The starting design was a 124-residue nanobody modelled against YjaB, a putative N-acetyltransferase. Its CDR3 lay along the target's strand residues and neighbouring loops, while CDR1, CDR2 and part of the framework rested against a helical stretch.

Target sequence: MPHQNQITSLVPSDYLQALELWESSVRATHSFLTEQEIQSLKPLVHSECLLKIPLFCMRDETGGVIGFIGVDIPKIEALFIDPAWRGKGIGRKLLEYAINELQAELVDVNEQNEQALSFYQHMGFEIAHRSEVDGFGKPYPLLHLKLPG

Starting nanobody: QVKLEESGGGLVQAGGSLRLSCAASERLSDNSFVAWFRQAPGAEREFVAVISWSDGKAYYADSVKGRFTISRDNAKVTVYLQMNNLKREDTAVYFCAVIAKPGGSFSFGFRHYWGQGTQVTVSS

The predicted pose of the binder on its target:
């Protein structure tokens, strides 16, 4: 697989760019977050995701990060795609790597995120169970998806 | 259902100290984060500090690093903001917020649950 080395580890020298990618992705998909709310989450993404979770990325021809996936085996904890690269199969390639090379089996999706749910179901994930509320007793329906096998 | 009560605000001279408290009415999940924001007159709400409920790691805006310390007491379900060497520009209404991280995933939205705020006024 000569070109599979396009998926490489995300390393500390990439973290600034990965945070910028995360910000861009969130601004494009989470319009209800204010800039100051994003700033409150930025150090958490750095400390709880980038520093703690094994991360893998795809790069463009300049070496710039265009998407990354985080797996805390067996659970997918993060999948972010640069908005300019959406619809080009980057998410599928990252997820296939996580499944085949990292033994990812689980992912949680908010029930209202129909696009993400459809994406994971198309990749073979099935709904294993549903939780109805968040830790504050407010409706936050999560679908807990599992890859059969 | 979770209610947040901020307290400890007041008038303080520049260079002084103040400790704010944010008490939650119910236990917080391990996936929760608690943040302090502030809003000066005529300004938008600004991030100040955030702490992970599970492991207590704390992060700060550049404007308050070295002067402010955020901490938690799990038994009292309370988060504190110790503010030292206060400056006139720290004058604001301070709000705490619980941030829930749904499902342990960073790929999807976060929920902020806001308190009512407590006034901090730094005089010369």
């Amino acid at each position: 697989m000569p070109h599979q080395n396009q998926i490489t580890s995300l390393v500390p020298s990439d973290y600034l760019q990965a945070l910028e990618l995360w910000e861009s992705s969130v601004r494009a998909t989470h319009s209800f977050l204010t800039e100051q709310e994003i700033q409150s989450l930025k150090p958490l993404v750095h400390s709880e995701c980038l520093l703690k979770i094994p991360l893998f990325c795809m790069r463009d021809e300049t070496g710039g990060v265009i998407g990354f996936i985080g797996v805390d085996i067996p659970k997918i904890e993060a999948l972010f795609i640069d908005p300019a690269w959406r619809g080009k199969g980057i998410g599928r390639k990252l997820l296939e790597y996580a499944i085949n090379e990292l033994q990812a089996e689980l992912v949680d999706v908010n029930e209202q995120n129909e696009q993400a749910l459809s994406f994971y179901q198309h990749m073979g994930f099935e709904i294993a169970h549903r939780s109805e509320v968040d830790g504050f007793g407010k409706p936050y329906p999560l679908l807990h998806l599992k890859l059969p096998g | 259902q979770v209610k947040l009560e901020e307290s400890g605000g007041g008038l303080v001279q520049a260079g002084g100290s103040l400790r704010l408290s944010c008490a939650a009415s119910e236990r917080l999940s391990d996936n929760s984060f608690v943040a302090w924001f502030r809003q000066a007159p005529g300004a938008e709400r600004e991030f100040v500090a955030v702490i992970s409920w599970s492991d207590g790691k704390a992060y700060y805006a550049d404007s308050v690093k070295g002067r402010f310390t955020i901490s938690r007491d799990n038994a009292k379900v309370t988060v504190y903001l110790q503010m030292n060497n206060l400056k006139r520009e720290d004058t604001a209404v301070y709000f705490c917020a619980v941030i829930a991280k749904p499902g342990g995933s960073f790929s999807f939205g976060f929920r902020h649950y806001w308190g009512q705020g407590t006034q901090v006024t730094v005089s010369s």

All structures and binding outcomes here were predicted from models of the complex, not measured. Residues are numbered sequentially along each chain, not by an antibody scheme. Every swap was made in the nanobody and judged against the reference, the best design up to that point.

The first design swapped S to Y at position 105 and was predicted to diminish binding. The CDR3 serine had only grazed target E77. The variant could not be placed reliably, so crowding by the larger ring was only a possible cause.

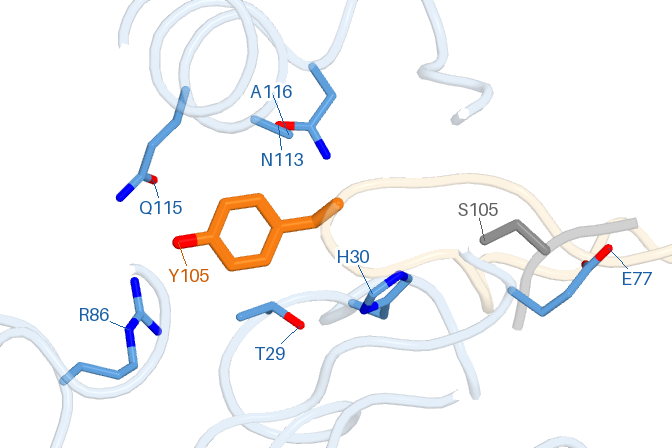
S to Y at 105, overlaid on the earlier pose near target H30 and E77, with the old side chain gray, the new one orange and target residues blue. Each close-up shows one of several predicted models, with close polar atoms joined by dashes; only those that persist from model to model count as bonds in the text.

V to Y at position 50, F to S at 108 and H to F at 112 were together predicted to boost binding. In CDR2, Y50 kept valine's contact with target L44 and added a hydrogen bond to S47. Binder F112 reached beyond target E37 to the nonpolar L33 and L41. Binder S108 traded contacts with target N113 and A116 for a backbone hydrogen bond to N110. No swap could be credited alone, and all three entered the reference.

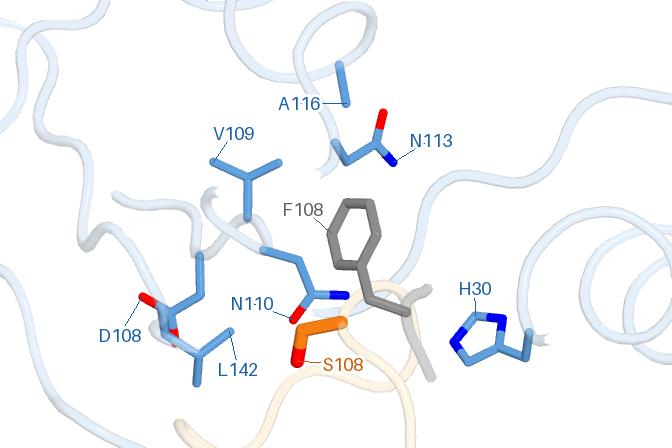
F to S at 108, near target N110, N113 and A116.

Swapping P to L at position 102 was predicted to boost binding. This CDR3 proline had touched target L142, whereas leucine nestled against F32, D134 and Y140, and binder S108 switched its backbone hydrogen bond to target Y140. A flexible nonpolar side chain plausibly fitted these aromatic rings better. This design became the reference.

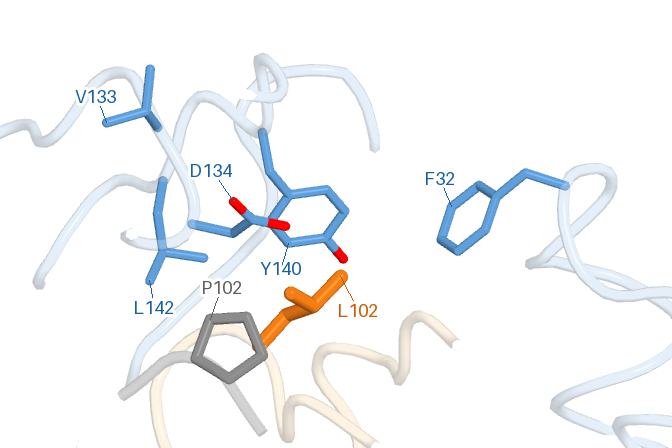
P to L at 102, among target F32, D134, Y140 and L142.

For L to W at position 28, F to L at 33 and Y to W at 59, the prediction was sharply diminished binding. In CDR1, W28 still met target F136, and binder L33 still met target L44 and E48. In CDR2, W59 added target L51 to S47. Binder F110 lost target L44, but the contacts hardly explained so large a drop.

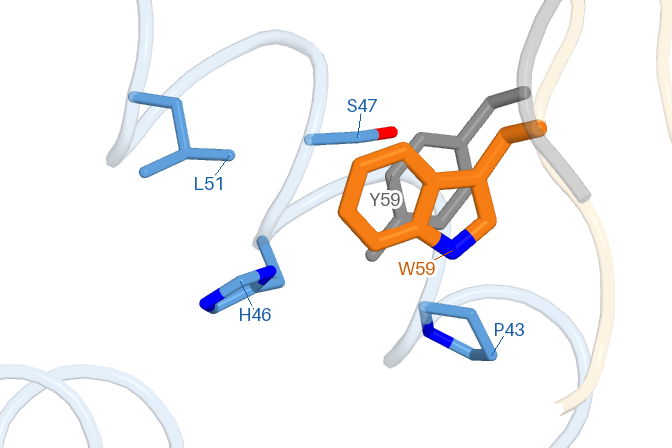
Y to W at 59, beside target S47 and L51.

L to E at position 102 was predicted to diminish binding. Glutamate gave up the target's F32 and Y140 rings, touched F136 and brought a negative charge close to D134. Repulsion and lost nonpolar contact probably both contributed, and the reference kept leucine.

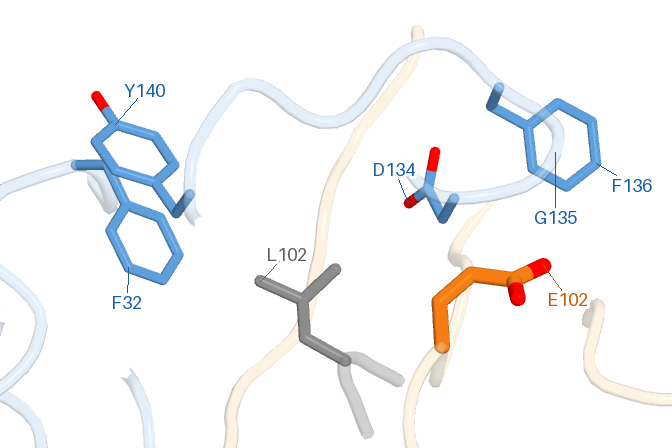
L to E at 102, near target D134, F136 and Y140.

The next design combined L to P at position 102, G to S at 104 and F to G at 106, and predicted binding fell steeply. Proline made no lasting contact, and S104 only brushed the target. Binder F106 had lain against target V45, E48, C49 and I53 while pairing its backbone with E77. Glycine paired with L79 instead and offered no side chain to cover that patch, a likely part of the loss.

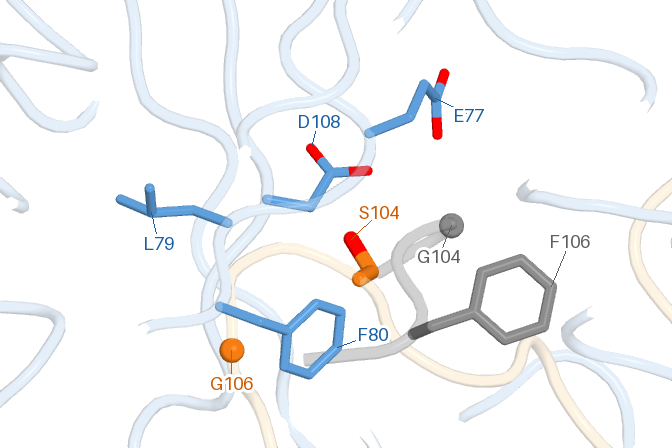
F to G at 106 and G to S at 104, with the old binder overlaid on the new pose near target E77, L79 and F80.

With G to Y at position 103, binding was predicted to diminish. Tyrosine kept the backbone hydrogen bond to target K75, added one to S131 and touched L142 and H144. However, binder L102 and S108 both lost target Y140, suggesting that the new contacts came at the expense of the loop's existing fit.

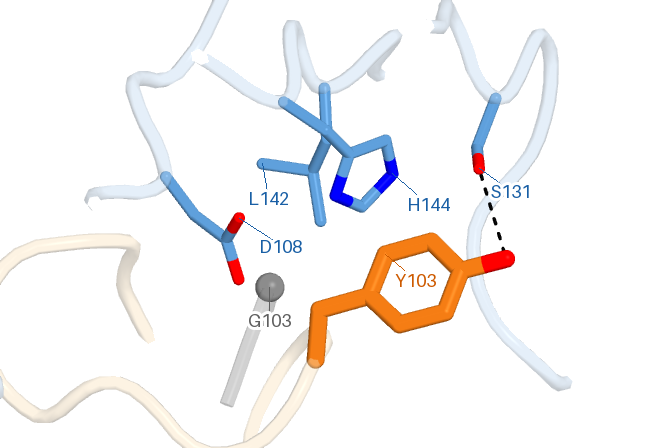
G to Y at 103, near target S131, L142 and H144.

Swapping F to I at position 33, Y to W at 50 and Y to W at 113 was predicted to diminish binding greatly. Binder I33 no longer reached target E48. W50 touched target P43 and L44 but lacked tyrosine's hydrogen bonds to S47 and E48, and W113 lost the one to target D134. Larger rings apparently did not compensate for the missing polar contacts.

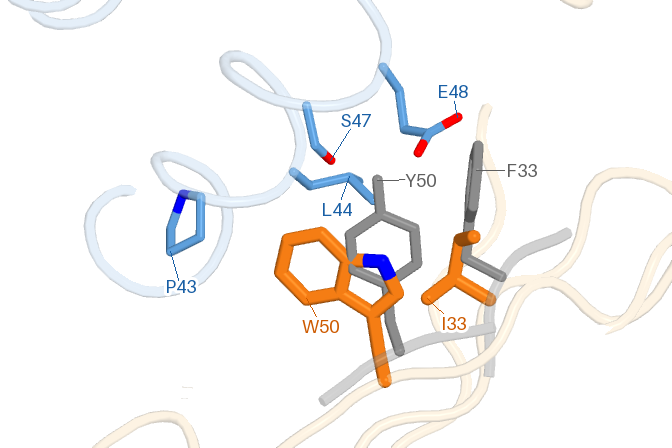
Y to W at 50 and F to I at 33, along target P43, L44, S47 and E48.

F to G at position 33, F to L at 106 and S to T at 108 gave a large predicted loss of binding. No dependable placement emerged, so the new contacts were unknown. Both phenylalanines had leaned on the target helix around E48, and removing them together may have left it poorly covered.

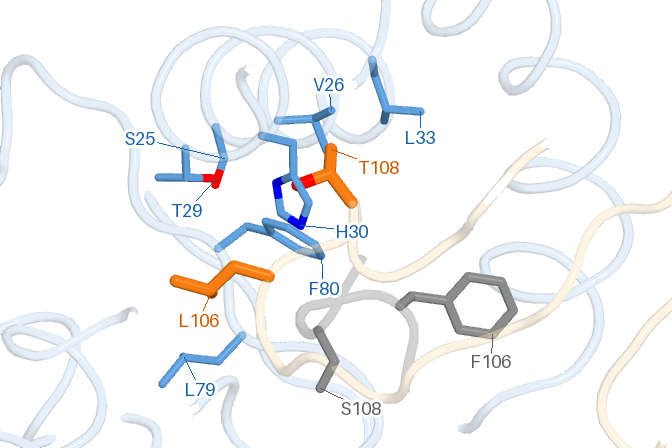
F to L at 106 and S to T at 108, overlaid on the earlier pose near target H30, L79 and F80.

A design with Y to S at position 50, A to M at 100 and F to Y at 106 was predicted to bind much more weakly. The nanobody moved on the target. M100 added target D134 to its F136 contact, and Y106 gained a hydrogen bond to the target's E48 backbone. S50, however, scarcely reached target L44 and lost tyrosine's hydrogen bonds, which may have outweighed those gains.

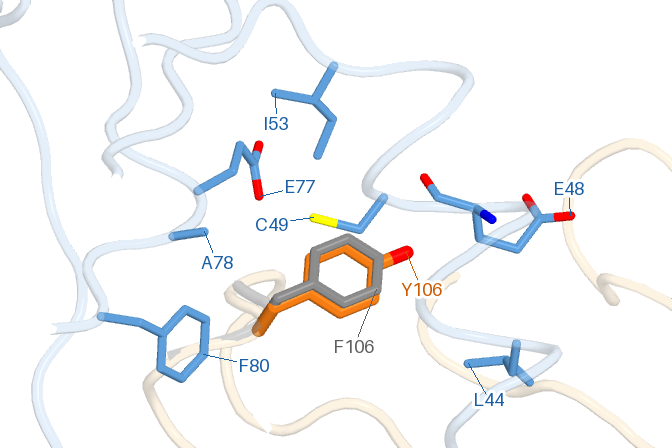
F to Y at 106, among target E48, C49, I53 and F80.

L to F at position 102, F to W at 112 and Y to F at 113 were predicted to diminish binding substantially. Binder F102 exchanged target F32 for L142, and W112 lost target L33 and S40. Without a hydroxyl, F113 could not hydrogen-bond to target D134. Aromatic character alone seemed insufficient at these CDR3 sites.

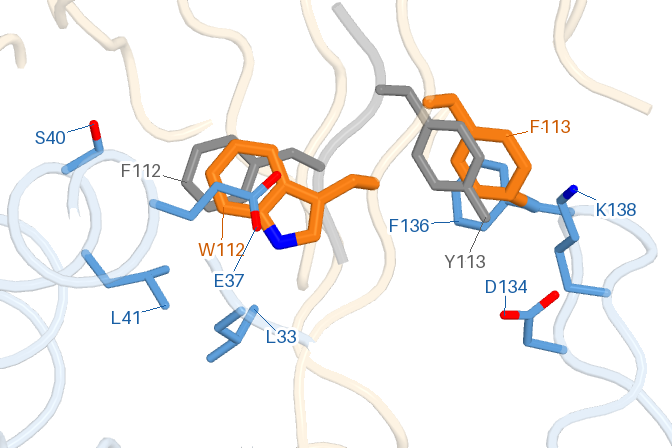
F to W at 112 and Y to F at 113, near target L33, E37, L41, D134 and F136.

After S to P at position 105, G to D at 109 and F to Y at 112, predicted binding was far weaker. P105 still touched target E77, and D109 only skimmed target H30, N110 and N113. Y112 gained hydrogen bonds to target S40 and the E37 backbone, but the nanobody repositioned, and binder G103 and S107 lost theirs to target K75 and L79. Proline's rigidity may have disturbed this stretch of CDR3.

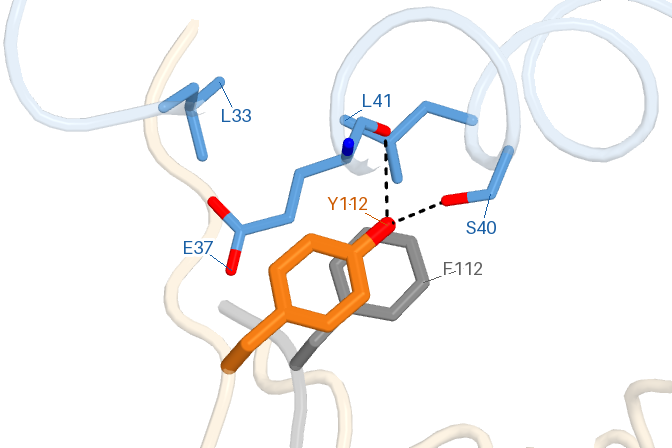
F to Y at 112, beside target L33, E37, S40 and L41.

D to S at position 30, G to F at 109 and Y to R at 113 were predicted to boost binding. Position 30 in CDR1 made no persistent contact either way, and R113 kept target F136 but lost D134 and K138. Where glycine had hardly reached the target, F109 settled among its H30, F32, N110, Q112, N113 and Y140, with a backbone hydrogen bond to N110. Filling this partly aromatic hollow was the likeliest benefit, though it was not tested alone. All three swaps joined the reference.

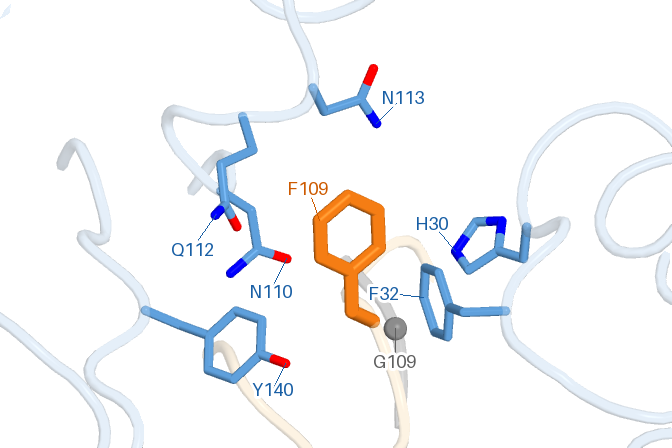
G to F at 109, among target H30, F32, N110 and Y140.

Changing S to L at position 107 was predicted to diminish binding. Leucine touched target L79 and F80 but could not reproduce serine's hydrogen bond to the L79 backbone. That polar link was apparently worth more than the added nonpolar contact.

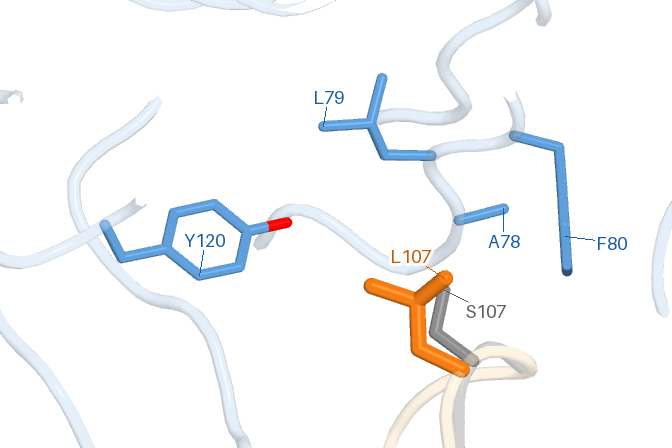
S to L at 107, beside target L79 and F80.

Y to V at position 50, L to R at 102 and F to Y at 112 brought a steep decline in predicted binding. V50 retained only target L44, while R102 hydrogen-bonded to the target's Y140 backbone but lost N110 and V133. The nanobody sat differently, with Y112 leaving the target helix for F136, so the loss may have reflected a broad rearrangement.

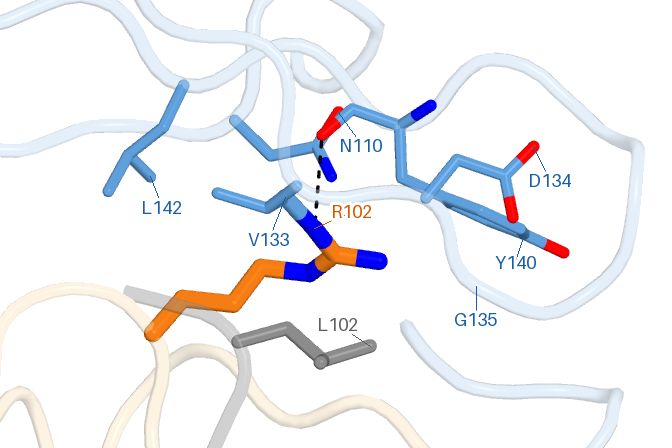
L to R at 102, near target N110, V133 and Y140.

The combination of L to P at position 102, F to D at 109 and R to Y at 113 was predicted to diminish binding. Y113 regained its hydrogen bond to target D134, but P102 and D109 each reached only target Y140. Even with a hydrogen bond to that residue, aspartate seemed a poor substitute for a ring spanning the hollow.

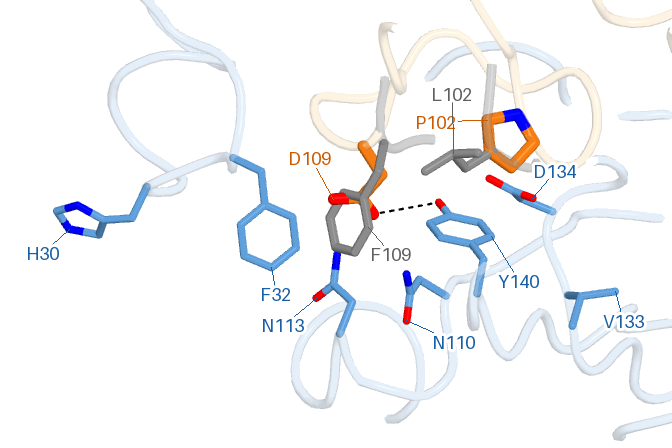
F to D at 109 and L to P at 102, near target H30, F32, N110 and Y140.

Binding was predicted to diminish markedly with L to F at position 102, F to D at 110 and R to F at 111. Binder F102 lost the backbone hydrogen bond to target N110, and F111 exchanged target F32 for K138. Binder D110 abandoned target L41 for Y140, plausibly because a charge ill suited that nonpolar partner.

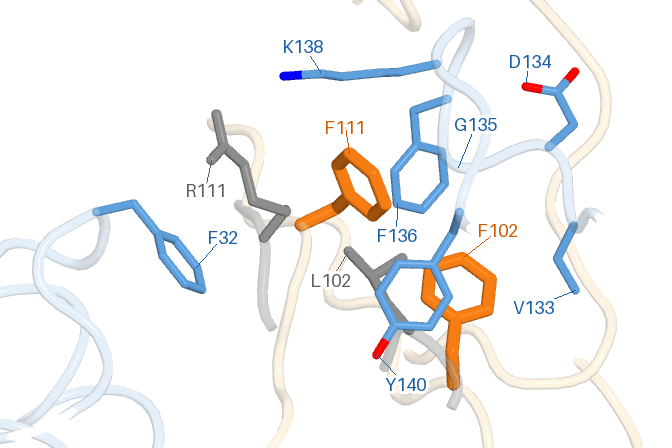
L to F at 102 and R to F at 111, near target F32, F136, K138 and Y140.

F to W at position 33, F to L at 109 and F to R at 112 were predicted to diminish binding severely. W33 gained a hydrogen bond to target E48, and R112 one to S40. Yet L109 made no sustained contact, and R112 lost target L33 and L41. The new polar links apparently could not replace the lost ring contacts.

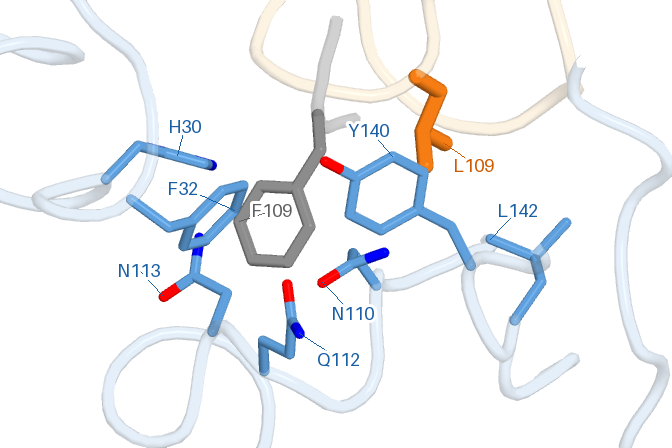
F to L at 109, near target H30, F32 and Y140.

The best design overall carried S30, Y50, L102, S108, F109, F112 and R113. It had a confidently modelled interface and was predicted to bind far better than the start.

Final nanobody: QVKLEESGGGLVQAGGSLRLSCAASERLSSNSFVAWFRQAPGAEREFVAYISWSDGKAYYADSVKGRFTISRDNAKVTVYLQMNNLKREDTAVYFCAVIAKLGGSFSSFFRFRWGQGTQVTVSS

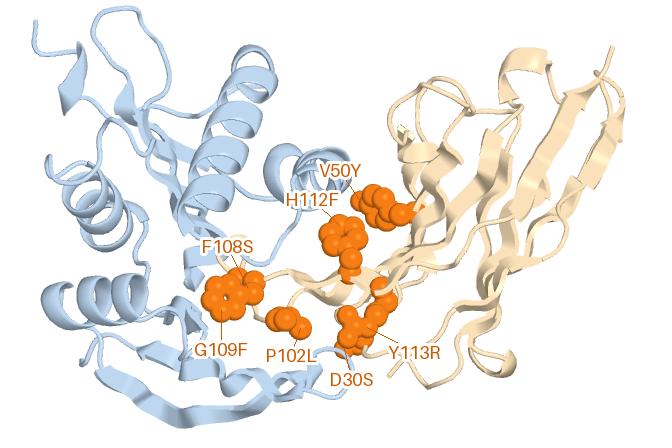
The whole final complex, with the target pale blue, the binder pale orange and side chains changed from the start as orange spheres.

Against this target, the predictions favored well-fitted rings: binder F109 in the hollow by target H30, F32 and Y140, binder F106 against target E48, C49 and I53, and binder F112 over target L33 and L41. At target L44, S47 and E48, they favored binder F33 alongside a tyrosine at 50, which supplied both a ring and hydrogen bonds. These preferences came from grouped swaps and were therefore less certain.

Single swaps gave clearer support for a nonpolar leucine at binder position 102, serine at 107 to hydrogen-bond with the target's L79 backbone, and small residues at 103 and 105. The predictions argued against placing an acid beside target D134, removing the central rings, or adding bulk and hydrogen bonds at the cost of the existing CDR3 fit.